The target, a nucleotidyltransferase domain-containing protein from a Deltaproteobacteria bacterium: MRKVNHKISMDSRIKKILRSLRKYNPEKVILFGSHAKRSYDKYSDIDLIIIKKTRKRFLNRIKEVLEIIKPDYPIDILVYTPEEFQRMISKRNPFIEFVIKEGKLIYEKSRIRIKTLV

The starting design, a 91-residue minibinder: QREPVLKAFKNAKEFVKEVRKEIEENGSEPEGRRKAAYFLRKAMIQYNKLYQLVEEEDDPEEKKELEKIREEAKKLVVEAYKEVEEVMRQN

Computed backbone of the complex, before any changes:
């Protein structure tokens, strides 16, 4: 038997997270560091960057998202505005460069606006 | 914003210690390199949290002081990142 149970459990958590975030209405959700690594140890966790239009301060955004997700497992959440995320990219922020290189876009808001943003 | 910045810096330092321990003790083994990468990611998350907290400081004099802490934290995580890349390249 392959490691199907571990992979299914990780995919199930990601699907549940995305469902819980629908009303939050983020622009993007990026998964990093938590690839389905066929491992059962404590060094496999979920790390998310959420891009959200908001005027809340940074720690309050994280608190809000944690109240939405209510995880009973290890998770790291960072929430940026589109402008903040773009600015960190333009400044070559070392963490953001690492995330872009190894991260996976797992949600992006409606396709209907792609042409109007350009 | 000083207290949460100092806490994030402390956490980043602790994670970098774990990176270096795994490299030194287990860097020749795939599991050791995997653990080092994990701790590096945790350290970088802490650096990024303190980055945003410093940006949100409204008092310009306090912000200048916190920017010094942020620069120190940046050097720390960049150095750790290079150490992990080197052990990956060698193995």
């Amino acid at each position: 038997m392959r490691k199907v149970n571990h992979k299914i459990s990780m995919d199930s958590r990601i699907k549940k997270i995305l469902r819980s975030l629908r009303k939050y209405n983020p622009e993007k959700v990026i998964l990093f560091g938590s690839h389905a690594k066929r491992s059962y140890d404590k060094y496999s966790d979920i790390d998310l960057i959420i891009i959200k239009k908001t005027r809340k301060r940074f720690l309050n955004r994280i608190k809000e998202v944690l109240e939405i997700i209510k995880p009973d497992y290890p998770i790291d959440i960072l929430v940026y505005t589109p402008e903040e995320f773009q600015r960190m990219i333009s400044k070559r922020n070392p963490f953001i460069e690492f995330v872009i290189k190894e991260g996976k876009l797992i949600y992006e808001k409606s396709r209907i606006r792609i042409k109007t943003l350009v | 914003q000083r207290e949460p910045v100092l806490k994030a810096f402390k956490n980043a330092k602790e994670f970098v210690k774990e990176v270096r321990k795994e490299i030194e003790e287990n860097g020749s083994e795939p599991e050791g390199r995997r653990k080092a990468a994990y701790f590096l990611r945790k350290a970088m998350i802490q650096y990024n949290k303190l980055y945003q907290l410093v940006e949100e400081e409204d008092d310009p004099e306090e912000k200048k002081e916190l920017e010094k802490i942020r620069e120190e934290a940046k050097k720390l995580v960049v150095e750790a990142y290079k150490e992990v890349e080197e052990v990956m390249r060698q193995n």

The binder lays its second helix across three regions of the target: an acidic patch (D41, D45, D47, D76) around Y43, a hydrophobic surface (F32, L78, Y80, P94, F95, F98), and an edge formed by R57, F58 and L59. Its third helix also reaches target P94 and F98. All structures and binding changes here are computed predictions, unconfirmed by measurement. Substitutions always refer to the binder, and the starting design is the first running best.

## Mutant 1

Y51->F, Q52->V and E56->R alter residues touching target M88, F58/Y80 and R57/F58, respectively. The mutant ranks far worse. F51 and V52 preserve the packing, but R56 now faces target R57, which loses its salt bridges to binder positions 56 and 58. Charge repulsion is a likely cause.

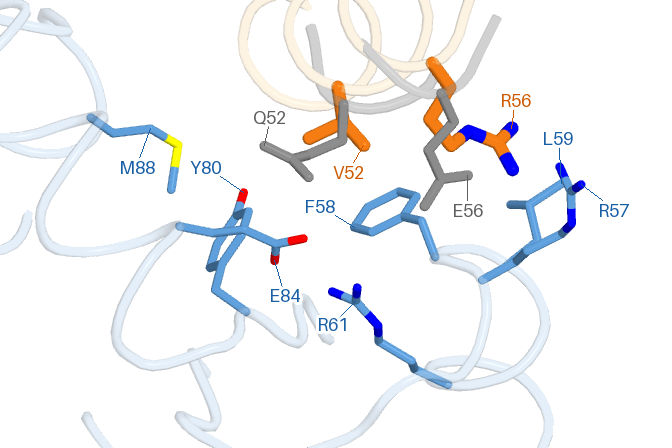
E56->R and Q52->V near target R57, F58 and Y80, with old side chains gray, new ones orange and target residues blue. Throughout, dashed lines are the polar contacts of just the one model drawn; the text goes by what most predictions agree on, which may be fewer bonds.

## Mutant 2

Q1->N and E29->I change peripheral loop residues, while R41->K replaces the partner of target F32, G33, F98 and D47. The set is predicted to be neutral. Lysine gives up the hydrogen bond to G33 but keeps the D47 salt bridge, which may suffice.

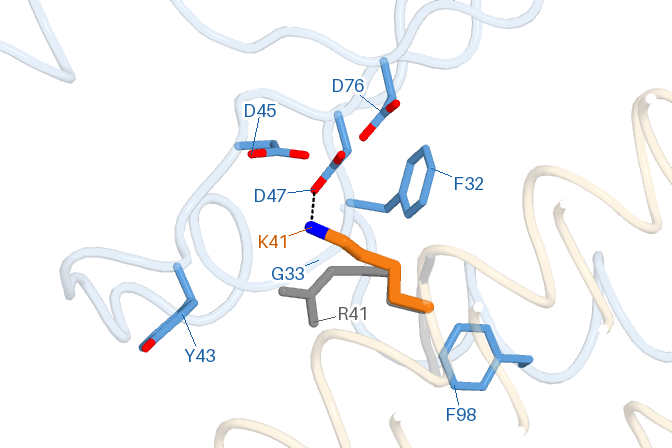
R41->K beside target F32, G33 and D47.

## Mutant 3

V19->T lies outside the interface, M44->F sits against target F95/F98, and K49->I against target F58/L78. The calculation favors this mutant, which becomes the running best. F44 meets target P94 and F95, while I49 keeps lysine's hydrophobic neighbors without bringing a charge among them. Either change could explain the gain.

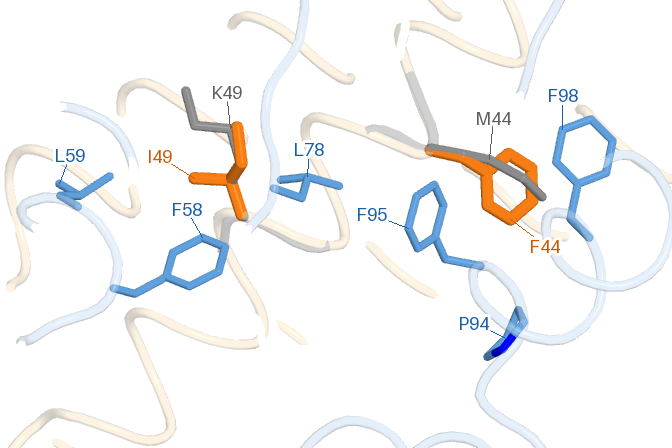
K49->I and M44->F with target F58, L78, P94 and F95.

## Mutant 4

Y38->F removes a hydroxyl bonded to target D45, D58->E lengthens a loop partner of target R57, and R70->S lies off the interface. The ranking is essentially unchanged. F38 still rests on target Y43 and E58 keeps the salt bridge, so the hydroxyl appears dispensable.

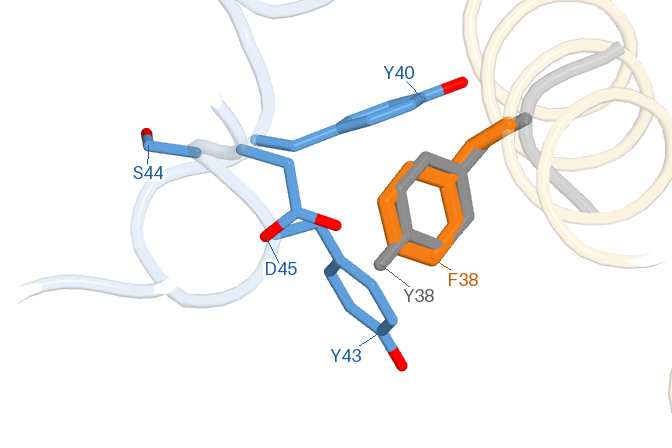
Y38->F beside target Y43 and D45.

## Mutant 5

F39->K, K42->I and I49->R replace residues contacting target Y43, D45/D76 and F58/L78, respectively. The modelled interaction gets much weaker. Positions 39 and 42 disengage, and R49 retains only F58. Lost salt bridges, lost aromatic packing and a charge in hydrophobic surroundings may all contribute.

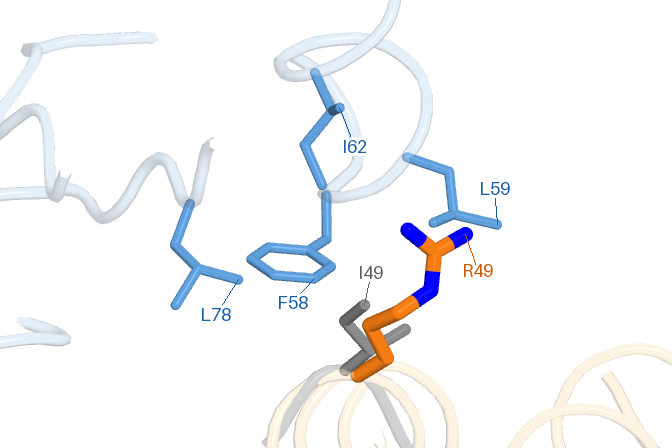
I49->R among target F58, L59 and L78.

## Mutant 6

Y38->H and F44->L change residues on target Y43/D45 and P94/F95, and E56->K changes one hydrogen-bonded to target R57 and F58. The result is strongly disfavored. K56 pairs with target E84 but approaches the positive R61, and binder D58 loses its salt bridge. The new ion pair apparently cannot replace the old network.

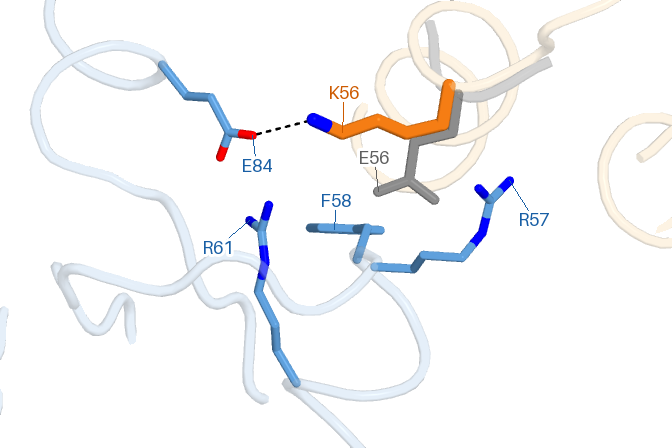
E56->K near target R57, R61 and E84.

## Mutant 7

R41->L and K42->R alter the partners of target D47 and D45/D76, while Q52->N shortens a residue on target F58/Y80. This mutant ranks worse. R42 reaches all three aspartates and N52 stays packed, which suggests that losing the charge at 41 is the cost.

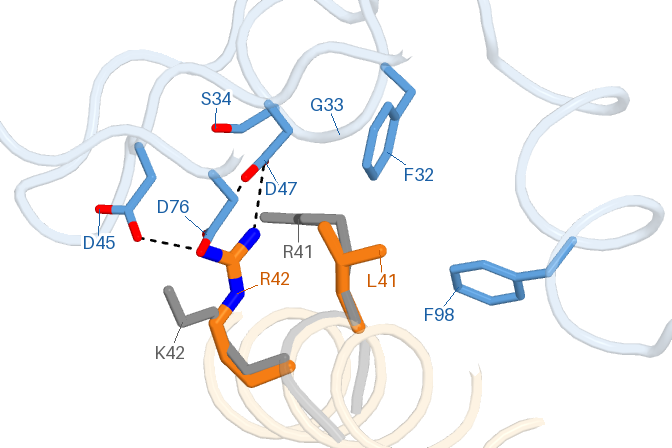
R41->L and K42->R facing target D45, D47 and D76.

## Mutant 8

F44->H changes the ring on target P94/F95, N48->L removes an amide bonded to target Y80, and E56->K reverses the charge beside target R57. Together they are predicted to be deleterious. H44 and L48 both find hydrophobic contacts, L48 with target L78, F95 and I96, but the lost links to R57 probably outweigh them.

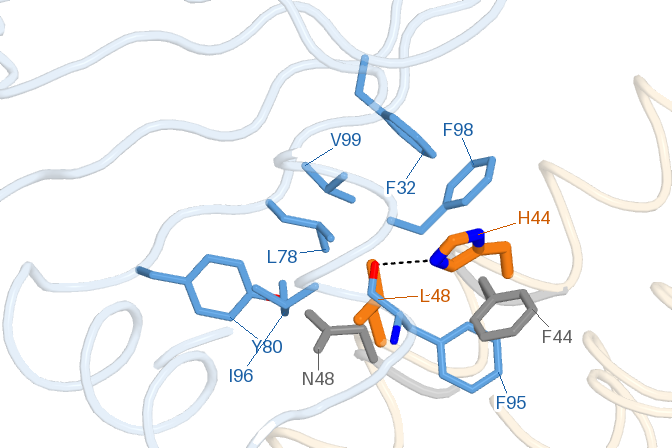
N48->L and F44->H with target L78, Y80 and F95.

## Mutant 9

F44->L, Q52->E and E56->R affect contacts with target P94/F95, F58/Y80 and R57/F58, in that order. A much weaker binder is expected. L44 and E52 remain packed, while R56 lies near target R61 and E84 and binder D58 releases R57, again implicating position 56.

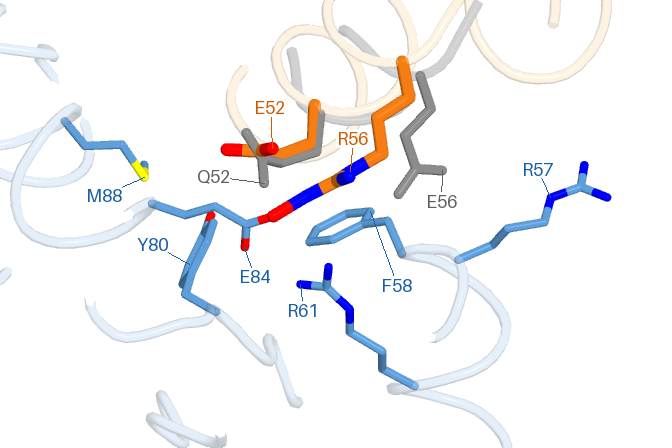
E56->R and Q52->E near target R57, R61 and Y80.

## Mutant 10

F44->I and Q52->Y reshape residues on target P94/F95 and F58/Y80, and D58->Q neutralizes a partner of target R57. The mutant ranks far worse. Y52 adds contacts with target E84 and M88, but I44 leaves P94 and Q58 only grazes R57. Extra packing seems not to offset these losses.

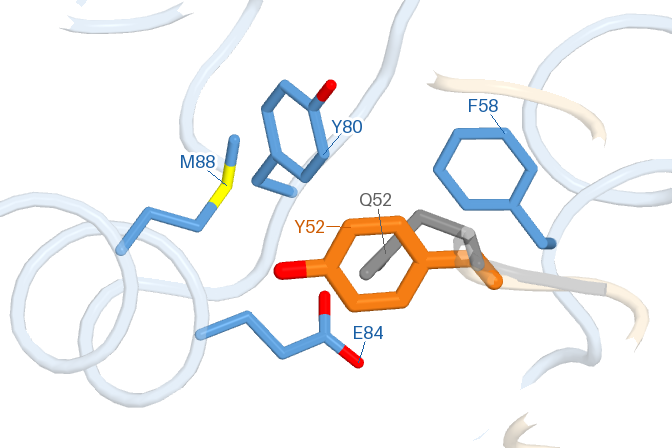
Q52->Y among target F58, Y80, E84 and M88.

## Mutant 11

E56->Q removes a charge beside target R57, while V78->A and Y81->Q trim third-helix residues on target P94 and F98. The modelled interaction gets weaker. Q56 preserves the hydrogen bonds, but A78 and Q81 lose contact, so either the missing charge or the missing packing may be responsible.

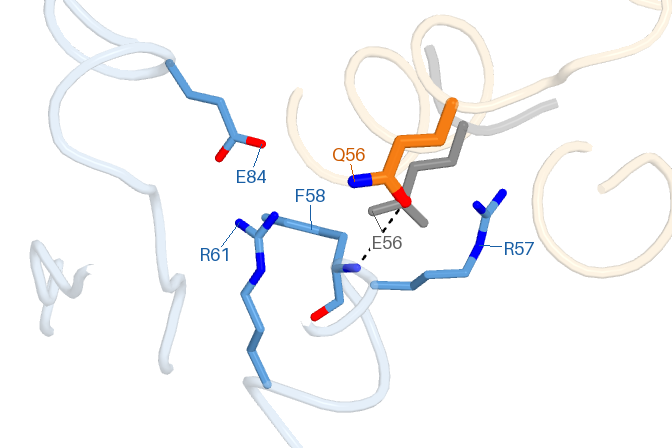
E56->Q beside target R57 and F58.

## Mutant 12

F44->W enlarges the ring on target P94/F95, and E56->R and Y81->R replace the partners of target R57/F58 and F98. The calculation strongly disfavors them. W44 keeps the same neighbors, so the likelier causes are R56 approaching target R61, the broken links to R57 and a largely disengaged third helix.

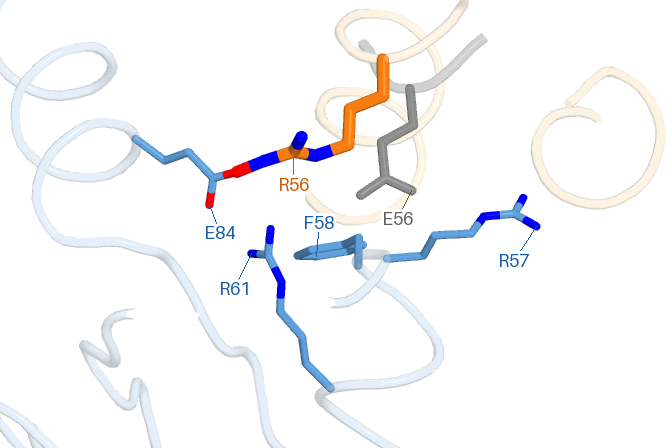
E56->R with target R57, F58, R61 and E84.

## Mutant 13

Y38->F, K42->S and I49->L alter residues touching target Y43/D45, D45/D76 and F58/L78, respectively. This is expected to be a weaker binder. Serine reaches neither aspartate, and L49 trades target L78 for L59. Since mutant 4 tolerates F38, these two changes are the more plausible causes.

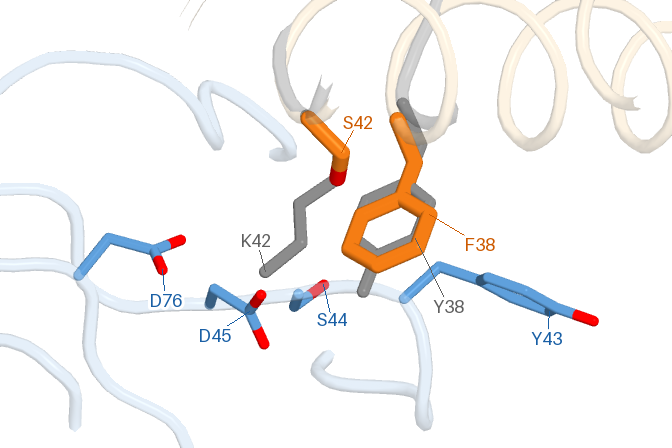
Y38->F and K42->S near target Y43, D45 and D76.

## Mutant 14

E31->N removes an acid near target D41, Y51->M replaces a ring grazing target N93, and E56->R changes the partner of target R57/F58. The combination is predicted to be strongly deleterious. One repulsion disappears and M51 settles against N93, but the recurring disruption around R57 probably dominates.

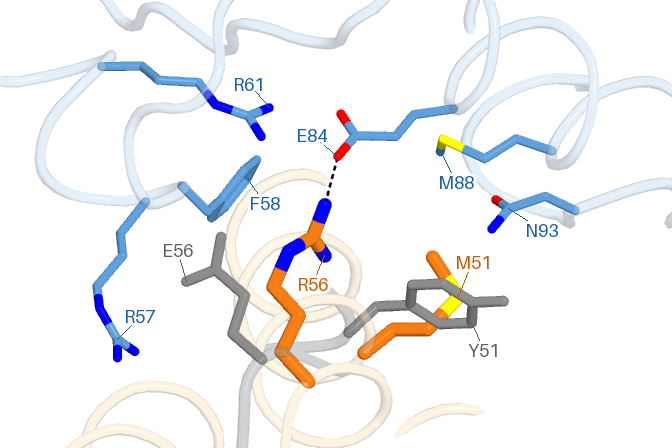
E56->R and Y51->M with target R57, R61 and N93.

## Mutant 15

Q52->F, L53->F and V78->M enlarge residues on target F58/Y80, L59 and P94, respectively. The mutant ranks about the same. F52 extends to target E84 and M88, while binder I49 and E56 stop packing against F58, so gains and losses may cancel.

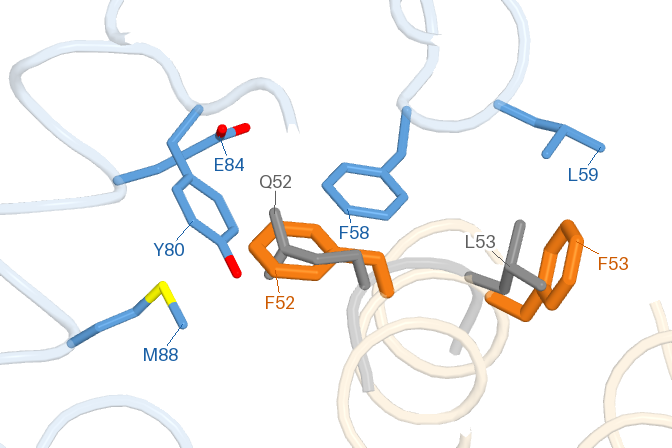
Q52->F and L53->F against target F58, L59 and Y80.

## Mutant 16

E14->K lies away from the target, while Y38->F and N48->A remove hydrogen bonds to target D45 and Y80. The mutant ranks far better and becomes the running best. A48 rests on target F95, binder F44 gains target F98, and binder E56 forms a salt bridge with target R57. With F38 apparently neutral and K14 remote, alanine is the likeliest cause. It may ease the helix's fit and avoid burying a polar amide.

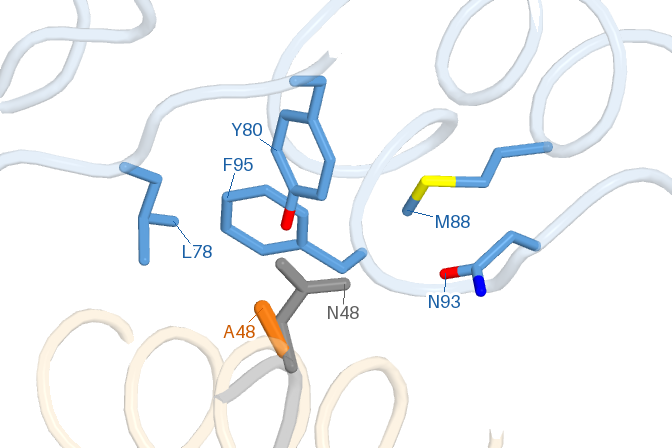
N48->A near target L78, Y80 and F95.

## Mutant 17

R20->Q is off the interface, R34->K changes the partner of target D41, and A48->N restores the amide beside target F95. The modelled interaction becomes much weaker. K34 keeps its salt bridge and N48 regains its bond to target Y80, while binder Q52 loses one to target E84. This reversal strengthens the case for alanine at 48.

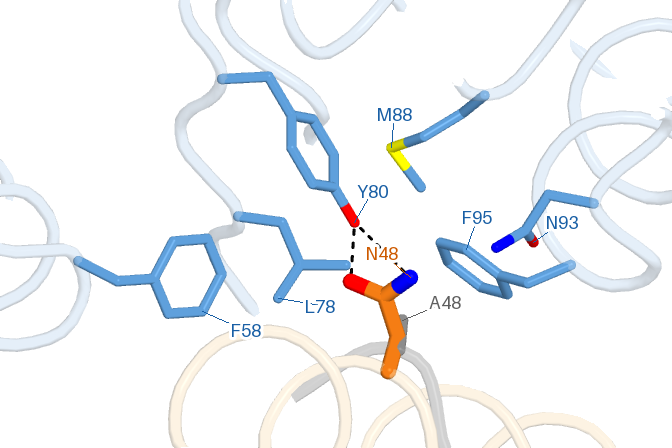
A48->N beside target Y80 and F95.

## Mutant 18

R34->N, K35->D and Y81->G replace residues contacting target D41, Y43 and F98/K101, respectively. The predicted effect is neutral. Positions 34 and 81 lose those partners, but D35 bonds to the target's K42 and Y43, and binder E31 no longer crowds D41. These changes may compensate, or the lost contacts may matter little.

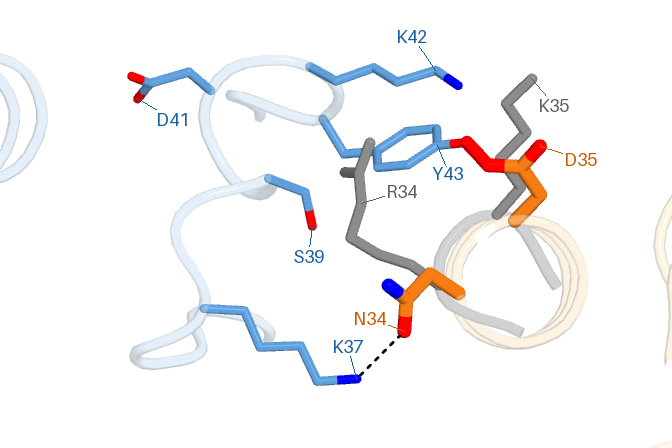
R34->N and K35->D near target D41, K42 and Y43.

## Mutant 19

P4->K changes a first-helix residue grazing target L59, F44->L the ring on target P94/F95/F98, and Y81->W the partner of target F98/K101. The calculation shows no clear preference. L44 retains only F98, while K4 meets L59 and W81 lies against target E97 and F98, perhaps balancing the loss.

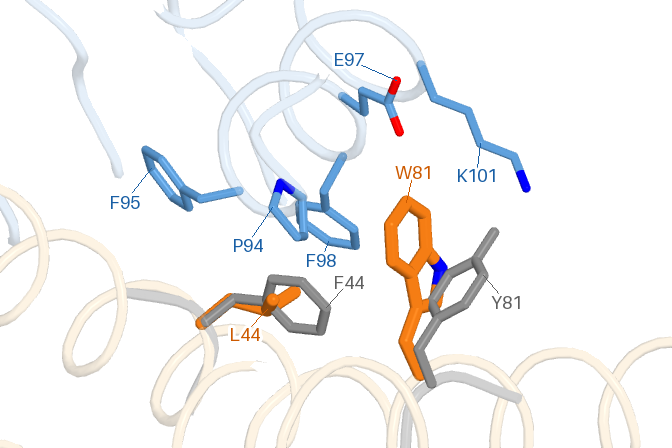
F44->L and Y81->W with target P94, F95, E97 and F98.

## The resulting design

Mutant 16 is the overall best and ranks far better than the start, carrying E14->K, V19->T, Y38->F, M44->F, N48->A and K49->I.

Its sequence: QREPVLKAFKNAKKFVKETRKEIEENGSEPEGRRKAAFFLRKAFIQYAILYQLVEEEDDPEEKKELEKIREEAKKLVVEAYKEVEEVMRQN

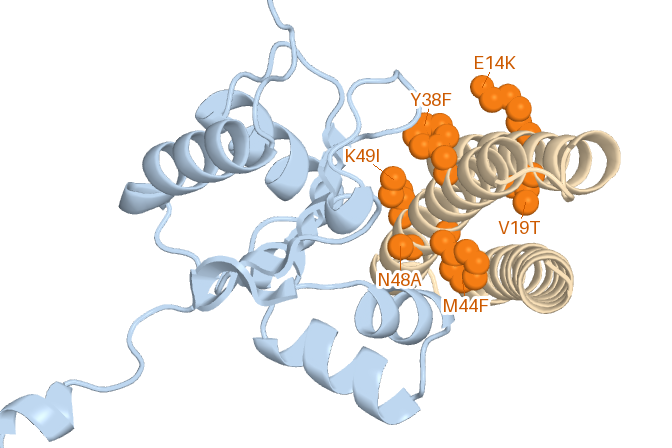
The whole complex, with the target pale blue, the binder pale orange and side chains that differ from the start as orange spheres.

The predictions favor a second helix that matches each region of this target, although grouped substitutions leave individual contributions uncertain. At the acidic patch, they favor positive residues at binder positions 41 and 42, with aromatic rings at 38 and 39 against target Y43. Over the hydrophobic surface, they favor nonpolar side chains at 44 and 49, along with the unvaried I45, and a small alanine at 48, even at the price of a hydrogen bond. Beside target R57, they favor acids at 56 and 58. Binder positions 34, 35 and 81 appear more forgiving.

The changes to avoid, by these calculations, are removing the charges at 41 and 42, returning asparagine to 48 and, most consistently, placing a positive residue at 56.